# Substitutions in a minibinder directed at a YlxR domain-containing protein

The starting design was a 90-residue minibinder that met its target, a YlxR domain-containing protein, through helix 3, the following loop, strand 1 and helix 4. All structures and binding effects here were computed rather than measured, and may be mistaken.

Target: MKQRKVPLRKCIVTQEMRPKSELVRIVRTPEGEVELDLTGKKNGRGAYLSNSEECFLEAKKKDSISRHLQVKLTEEQYDQLEIERKKGRK

Starting design: HQQQQERNLRIRRRAFRLMKRFLRRRLRKHGSKLAKKLLRKLEKAKSIDELMNFIAKNESELIKVGLPSYDQIVYDQNGNPLGFDAQVDQ

The predicted pose of the binder on its target:
């Protein structure tokens, strides 16, 4: 089956191009808060990650979100983002 | 080989037109002093590469006027930009 011509975005952890449905956006708002963006429409600098526990654990290990969003995240903040990701999967 | 390069060029030219028109329309509608400054810079971009450079260099200011950040550019499988998420998924 040929792959569909759907718009792709890069996961900052895996560097793979994936459709929006397989990714979750983390945003640094203009106010400086780092939060999940479940709609993809929040204003701010954003980063897409694969929507999986494995990807978020790797991001935490490598501190990928801090580098990409130019903000210092703590391990607790990474853990909170994963908790919120799981709640948003429904 | 050469047909794929020509197809990529057509895709990139279309993306340039779509994205520049989107930004122009939104900046004109916003109308602030900052938006007018950004509009003058935007009009200097003559290619998709120059447009993407403009977006990257002015990301914080674009965010201040409610415009998409660089991470919301979407791509095809060959790495060609297609447009902003809001334009392509609609």
């Amino acid at each position: 089956m040929k792959q569909r011509k759907v718009p792709l975005r890069k996961c900052i952890v895996t560097q793979e191009m994936r459709p929006k449905s397989e990714l979750v956006r983390i945003v640094r708002t203009p106010e400086g808060e780092v939060e999940l963006d479940l709609t993809g429409k929040k204003n701010g600098r954003g980063a897409y990650l694969s929507n999986s526990e494995e990807c978020f654990l790797e991001a935490k290990k490598k501190d990928s979100i801090s580098r990409h969003l130019q903000v210092k995240l703590t391990e607790e903040q990474y853990d909170q983002l994963e908790i919120e990701r799981k709640k948003g999967r429904k | 080989h050469q047909q794929q390069q020509e197809r990529n060029l057509r895709i990139r030219r279309r993306a340039f037109r779509l994205m520049k028109r989107f930004l122009r329309r939104r900046l004109r509608k916003h109308g602030s002093k900052l938006a007018k400054k950004l509009l003058r810079k935007l009009e200097k971009a003559k290619s998709i590469d120059e447009l993407m450079n403009f977006i990257a260099k002015n990301e914080s200011e674009l965010i201040k006027v409610g415009l998409p950040s660089y991470d919301q550019i979407v791509y095809d499988q060959n790495g060609n930009p297609l447009g902003f998420d809001a334009q392509v998924d609609q």

In binder helix 3, Glu59 and Ile63 lay against target Arg45. In the loop, Ser69 and Asp71 hydrogen-bonded to the target backbone, and Asp71 also paired with target Arg25. Binder Val74, Tyr75 and Val88 engaged the target stretch from Pro7 to Arg9, while Asp85 and Asp89 in helix 4 formed salt bridges with that arginine.

## 1. Serine 69 to threonine and glutamine 72 to tyrosine

According to the structural model, these substitutions decreased binding. Binder Ser69 had hydrogen-bonded to the backbone of target Gly44, while Gln72 had only grazed the target. The variant could not be placed reliably, leaving the loss unexplained.

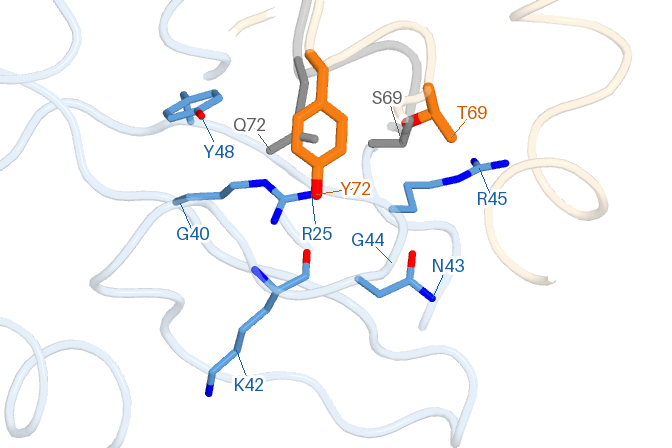
Serine 69 to threonine and glutamine 72 to tyrosine, overlaid on the earlier pose near target Arg25, Gly44 and Tyr48, with old side chains gray, new ones orange and target residues blue. Here and below, any dashes link polar atoms that lie close in one sampled model; a bond that most other predictions lack is treated as absent in the text.

## 2. Leucine 67 to glycine and glutamine 77 to tyrosine

This variant was predicted to be a better binder and became the reference. Leu67 had brushed target Asn43, whereas the Gly67 backbone hydrogen-bonded to it, and binder Ser69 gained a hydrogen bond to target Arg25. Tyr77, like Gln77, made only faint contact. Glycine may have let the loop adjust, but neither substitution was tested alone.

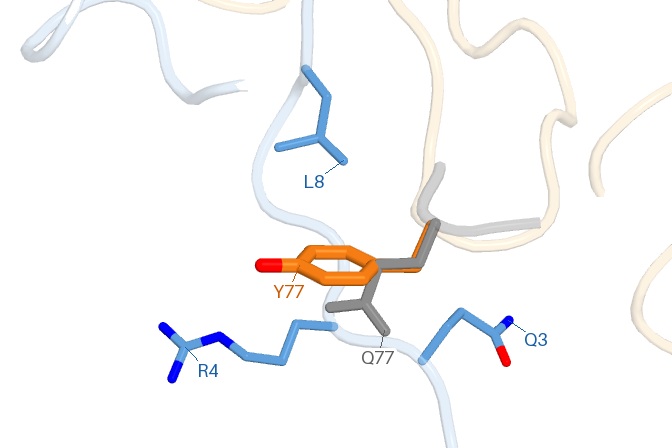
Glutamine 77 to tyrosine, with target Gln3, Arg4 and Leu8.

## 3. Arginine 7 to leucine and valine 74 to leucine

Predicted binding with this pair worsened. Position 7, in helix 1, had no lasting target contact either way, and Leu74 rested on target Pro7 and Arg9 as valine had. The contacts did not explain the loss, although valine generally suits strands better.

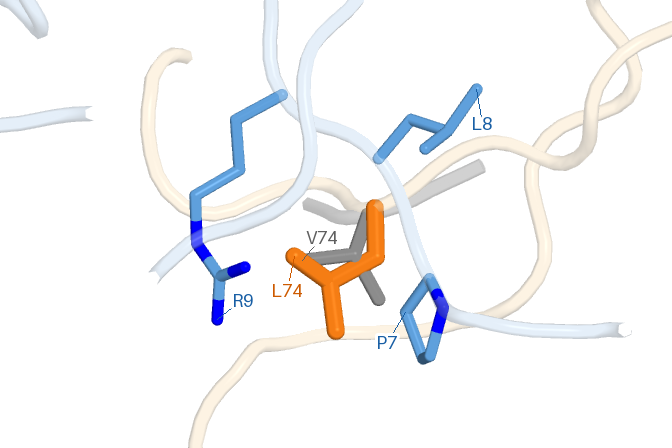
Valine 74 to leucine, with target Pro7, Leu8 and Arg9.

## 4. Serine 60 to tryptophan

In the model, this substitution greatly increased binding, and the variant became the reference. Ser60, in helix 3, had scarcely reached target Arg45, whereas tryptophan lay against target Arg28, Thr29 and Arg45. Its broad aromatic ring probably suited the flat, charged ends and aliphatic stems of the arginines. Binder Tyr77 also settled against target Gln3.

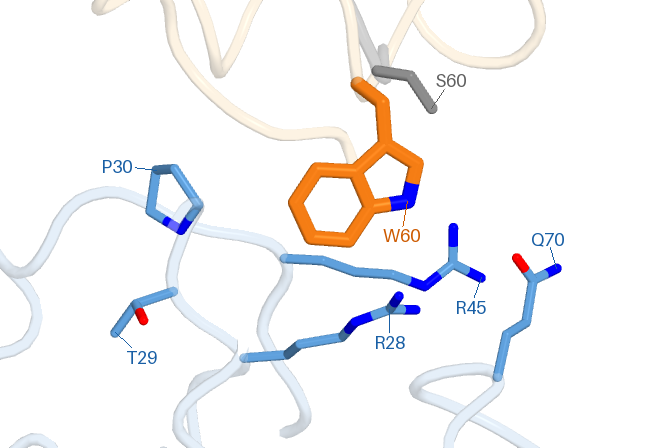
Serine 60 to tryptophan, with target Arg28, Thr29 and Arg45.

## 5. Glutamine 5 to arginine

This variant was predicted to bind about as well as the reference, which was retained. Neither side chain at this helix 1 position engaged the target consistently. Binder Tyr77 lost its packing against target Gln3, suggesting that this contact mattered little.

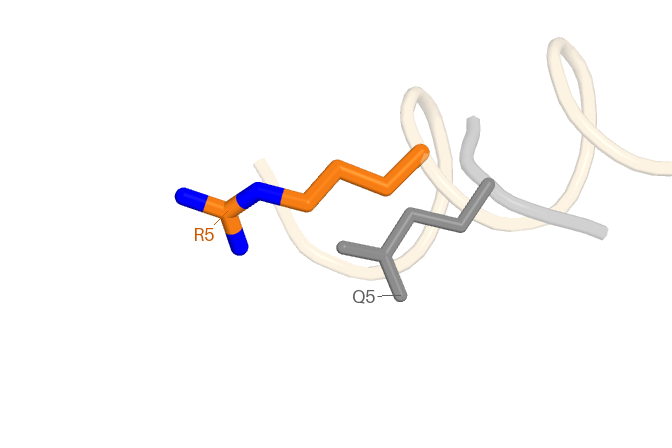
Glutamine 5 to arginine, with no target residue near enough to show.

## 6. Glutamine 72 to arginine and tyrosine 77 to glutamine

Computed binding with these substitutions improved, and both were carried forward. Gln72 had packed against target Arg25 and hydrogen-bonded to the backbone of target Gly40. Arg72 bonded to the backbone of both Gly40 and Lys42, despite the like charge of Arg25 nearby.

Restoring Gln77 gave up packing against target Gln3 and Leu8. Binder Ser69 lost its bond to target Arg25, and binder Asp85 its salt bridges to target Arg9 and Lys20. Arginine's backbone bonding plausibly outweighed these losses, although the substitutions were not separated.

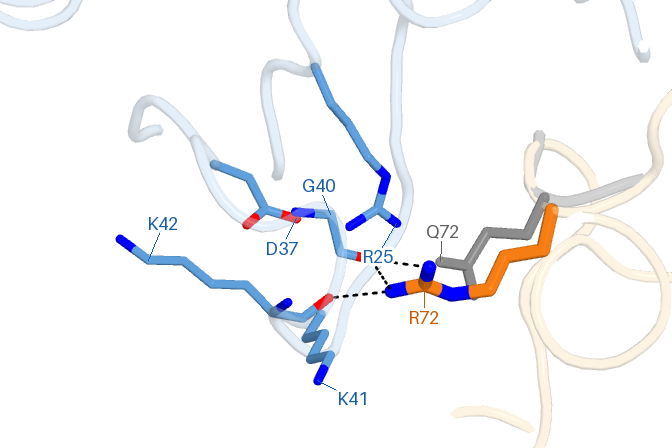
Glutamine 72 to arginine, with target Arg25, Gly40 and Lys42.

## 7. Arginine 72 to leucine and aspartate 89 to serine

According to the model, this pair sharply decreased binding. The leucine side chain could not hydrogen-bond to target Gly40 and Lys42, and Ser89 lost the salt bridge from helix 4 to target Arg9. Either could have been responsible. Binder Ser69 and Asp85 regained their earlier contacts without making up the difference.

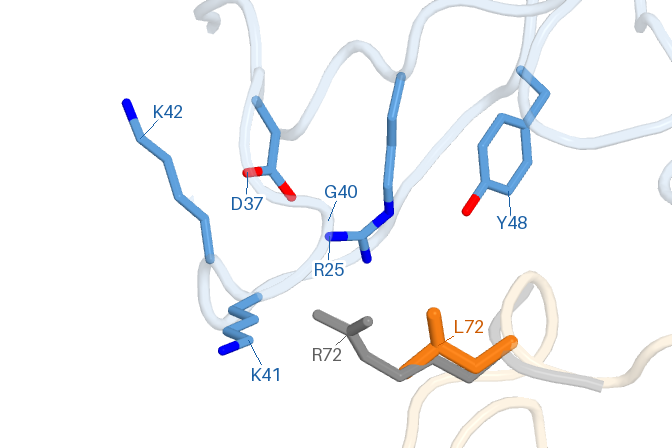
Arginine 72 to leucine, with target Arg25, Gly40, Lys42 and Tyr48.

## 8. Arginine 72 to aspartate

This variant was predicted to be a far worse binder than the reference. Despite its complementary charge, Asp72 only skimmed target Arg25, and the bonds to target Gly40 and Lys42 disappeared. Binder Ser69 and Asp89 lost their links to target Gly44 and Arg9, respectively, although binder Asp85 paired with Arg9. Reach and hydrogen-bond donation seemed more important here than charge.

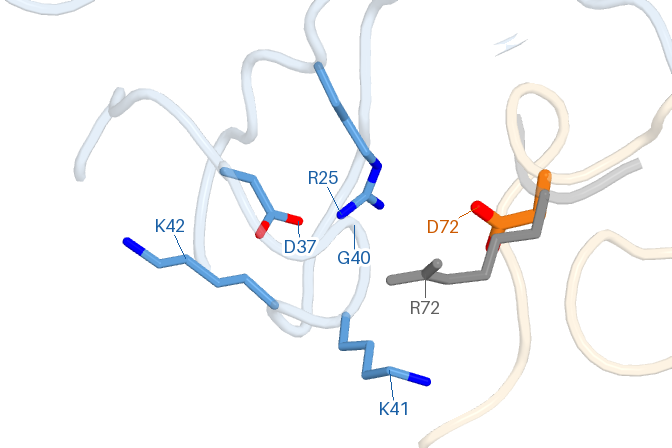
Arginine 72 to aspartate, with target Arg25, Gly40 and Lys42.

## 9. Serine 69 to threonine and aspartate 71 to histidine

Modelled binding with these loop substitutions worsened greatly. Thr69 lost the hydrogen bond to target Gly44, while His71 kept the contacts with target Gly46 but lacked the salt bridge to target Arg25. Both losses may have contributed.

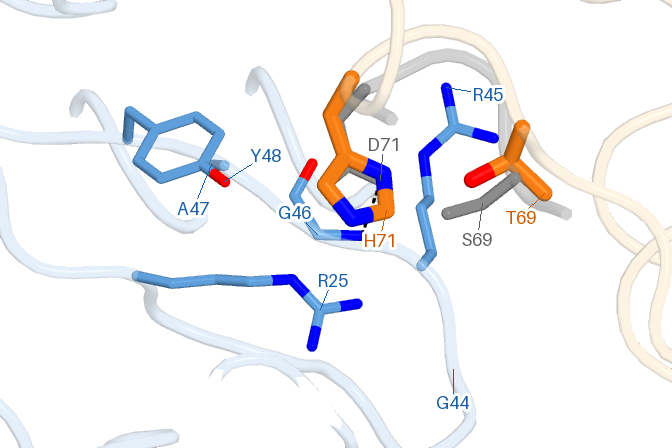
Serine 69 to threonine and aspartate 71 to histidine, with target Arg25, Gly44 and Gly46.

## 10. Arginine 72 to methionine

In the model, this substitution decreased binding. Methionine lost the bonds to target Gly40 and Lys42 and made only glancing contact, though binder Asp85 recovered its salt bridges. Because methionine is long but has no side-chain donor, length alone appeared insufficient.

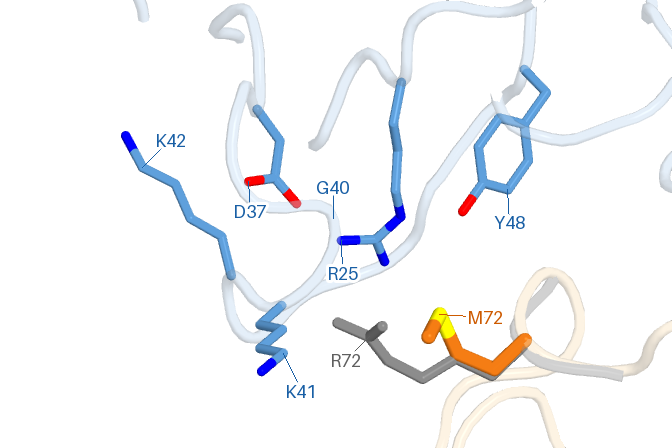
Arginine 72 to methionine, with target Arg25, Gly40 and Lys42.

## 11. Tryptophan 60 to valine and isoleucine 63 to aspartate

This variant was computed to be a much poorer binder than the reference. Val60 gave up the packing against target Arg28, Thr29 and Arg45. Asp63 lost isoleucine's packing against target Gly44 and Arg45 and its backbone hydrogen bond to target Asn43. Binder Ser69 also lost its bond to Gly44. Together, the substitutions probably removed much of the nonpolar surface that seated helix 3.

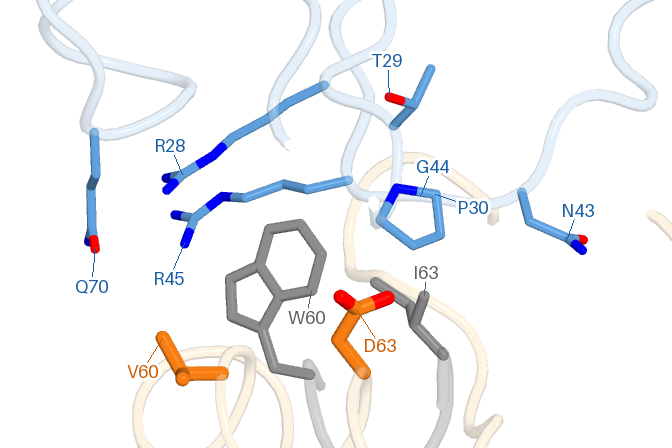
Tryptophan 60 to valine and isoleucine 63 to aspartate, with target Arg28, Thr29, Gly44 and Arg45.

## 12. Glutamate 59 to tryptophan

Predicted binding with this substitution fell steeply. Trp59 still lay against target Arg45 but could not form glutamate's salt bridge. Unlike its neighbour at 60, this position apparently needed negative charge more than aromatic surface.

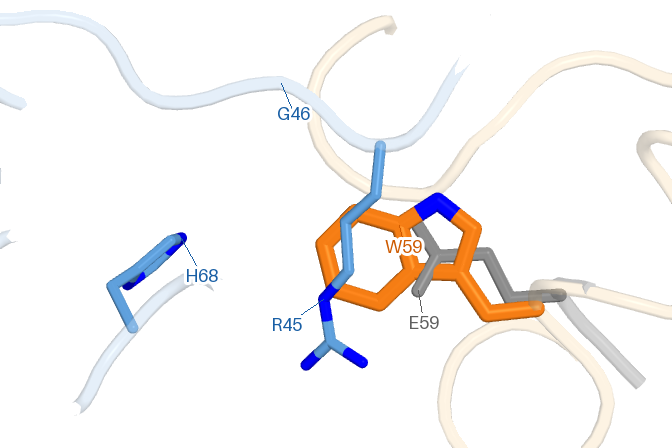
Glutamate 59 to tryptophan, with target Arg45, Gly46 and His68.

## 13. Aspartate 71 to glutamate

According to the model, this substitution decreased binding. Glu71 preserved the interactions with target Arg25 and Gly46 and added packing against target Tyr48, so the contacts did not account for the result. The longer side chain may have strained the loop.

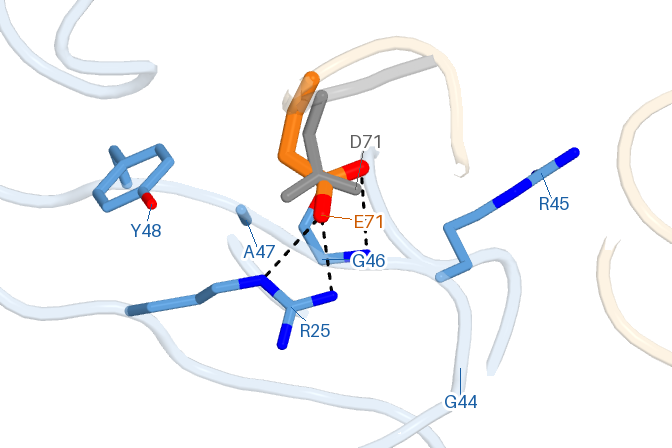
Aspartate 71 to glutamate, with target Arg25, Gly46 and Tyr48.

## 14. Aspartate 76 to methionine

This variant was predicted to be about as good a binder as the reference and was not carried forward. Both side chains brushed target Leu8, and methionine also grazed target Lys5, consistent with a peripheral loop position.

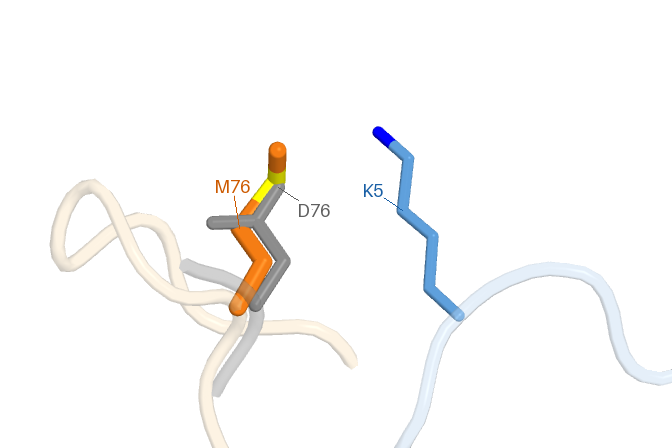
Aspartate 76 to methionine, with target Lys5.

## 15. Arginine 7 to glutamate and aspartate 76 to glutamate

Computed binding with this pair held roughly steady, and the reference stood. Glu7 lost a faint contact with target Gln3, while Glu76 remained marginal beside target Lys5 and Leu8. Neither formed a salt bridge with the target.

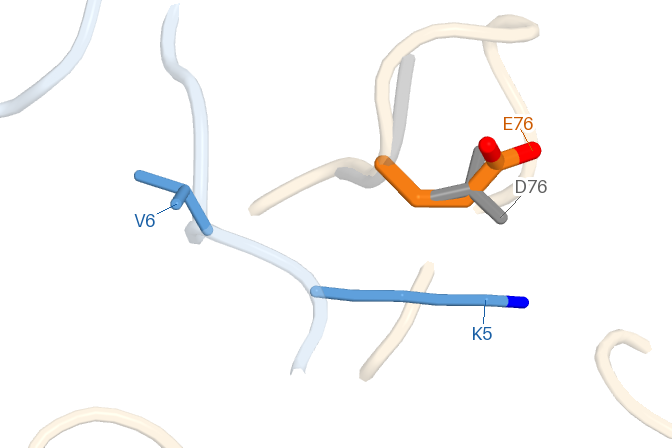
Aspartate 76 to glutamate, with target Lys5 and Val6.

## 16. Glutamate 59 to aspartate and tyrosine 75 to lysine

In the model, these substitutions weakened binding. Asp59 kept the salt bridge to target Arg45 but no longer packed against it. Lys75 retained tyrosine's backbone pairing with target Leu8 and contact with target Met17. The shorter acid was a possible cause, though not tested alone.

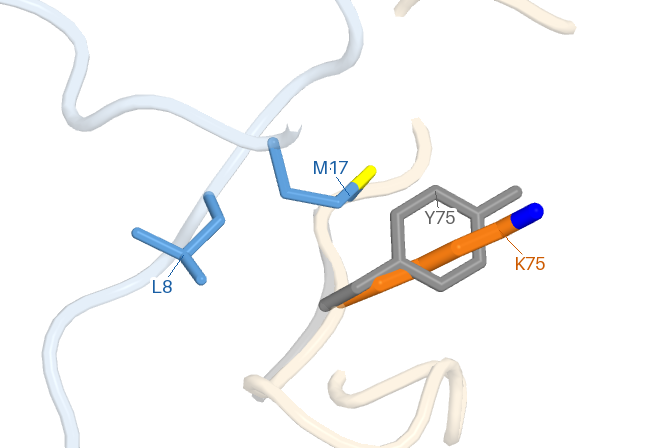
Tyrosine 75 to lysine, with target Leu8 and Met17.

## 17. Isoleucine 63 to leucine and leucine 82 to tyrosine

This variant was predicted to bind less well than the reference. Leu63 stayed against target Gly44 but lost the packing against target Arg45 and the backbone bond to target Asn43. In strand 2, Tyr82 kept contact with target Pro7 and added target Lys5. The losses suggested that shape mattered at 63, without ruling out a cost at 82.

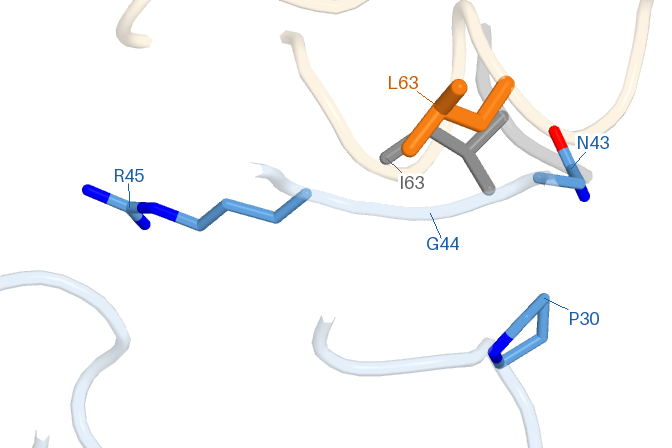
Isoleucine 63 to leucine, with target Asn43, Gly44 and Arg45.

## 18. Arginine 7 to glutamate and isoleucine 63 to methionine

Modelled binding with this pair worsened. Met63 still packed against target Gly44 and Arg45 but lost the backbone bond to target Asn43, and binder Trp60 no longer packed against target Thr29. Glu7 lacked stable contact and had been tolerated in variant 15, making methionine the likelier cause.

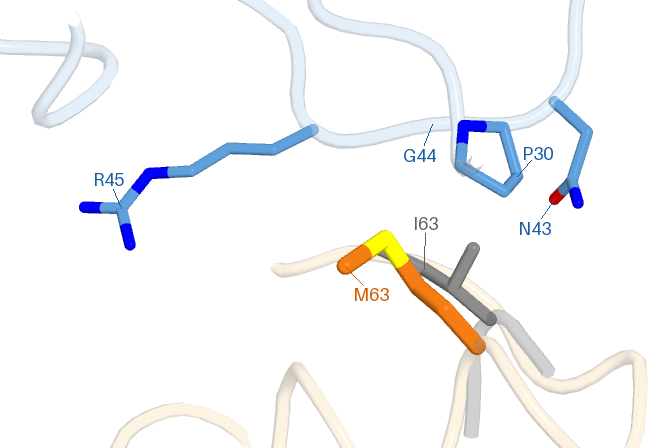
Isoleucine 63 to methionine, with target Asn43, Gly44 and Arg45.

## The final design and the target's preferences

Variant 6 was the best overall and was predicted to bind far better than the start, with a confidently modelled interface. It carried Trp60, Gly67 and Arg72, position 77 having returned to glutamine.

Final design: HQQQQERNLRIRRRAFRLMKRFLRRRLRKHGSKLAKKLLRKLEKAKSIDELMNFIAKNEWELIKVGGPSYDRIVYDQNGNPLGFDAQVDQ

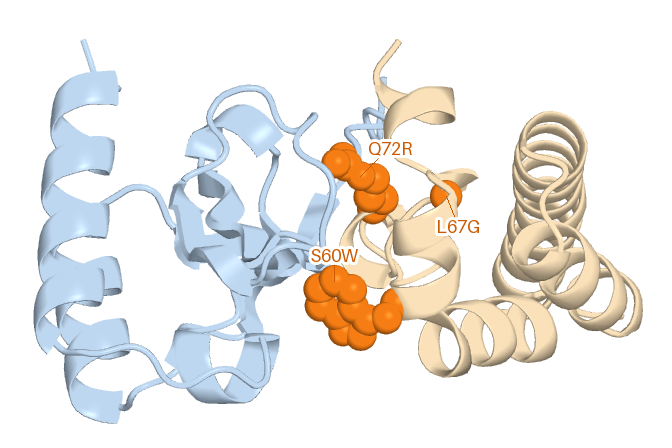
The final complex, with the target pale blue, the binder pale orange and side chains differing from the start as orange spheres.

The predictions favored a binder that surrounded target Arg45 with a long acid at 59, a large aromatic at 60 and isoleucine at 63. In the loop, they favored a short acid at 71 for target Arg25 and arginine at 72 to donate hydrogen bonds to the target backbone. Gly67, Ser69, Val74, Tyr75 and Asp89 belonged to the preferred interface, but were varied only alongside other positions. Positions 5, 7 and 76 appeared tolerant. The predictions argued against removing the acid at 59, lengthening the one at 71, reducing the packing of helix 3, or giving position 72 a side chain unable to donate hydrogen bonds.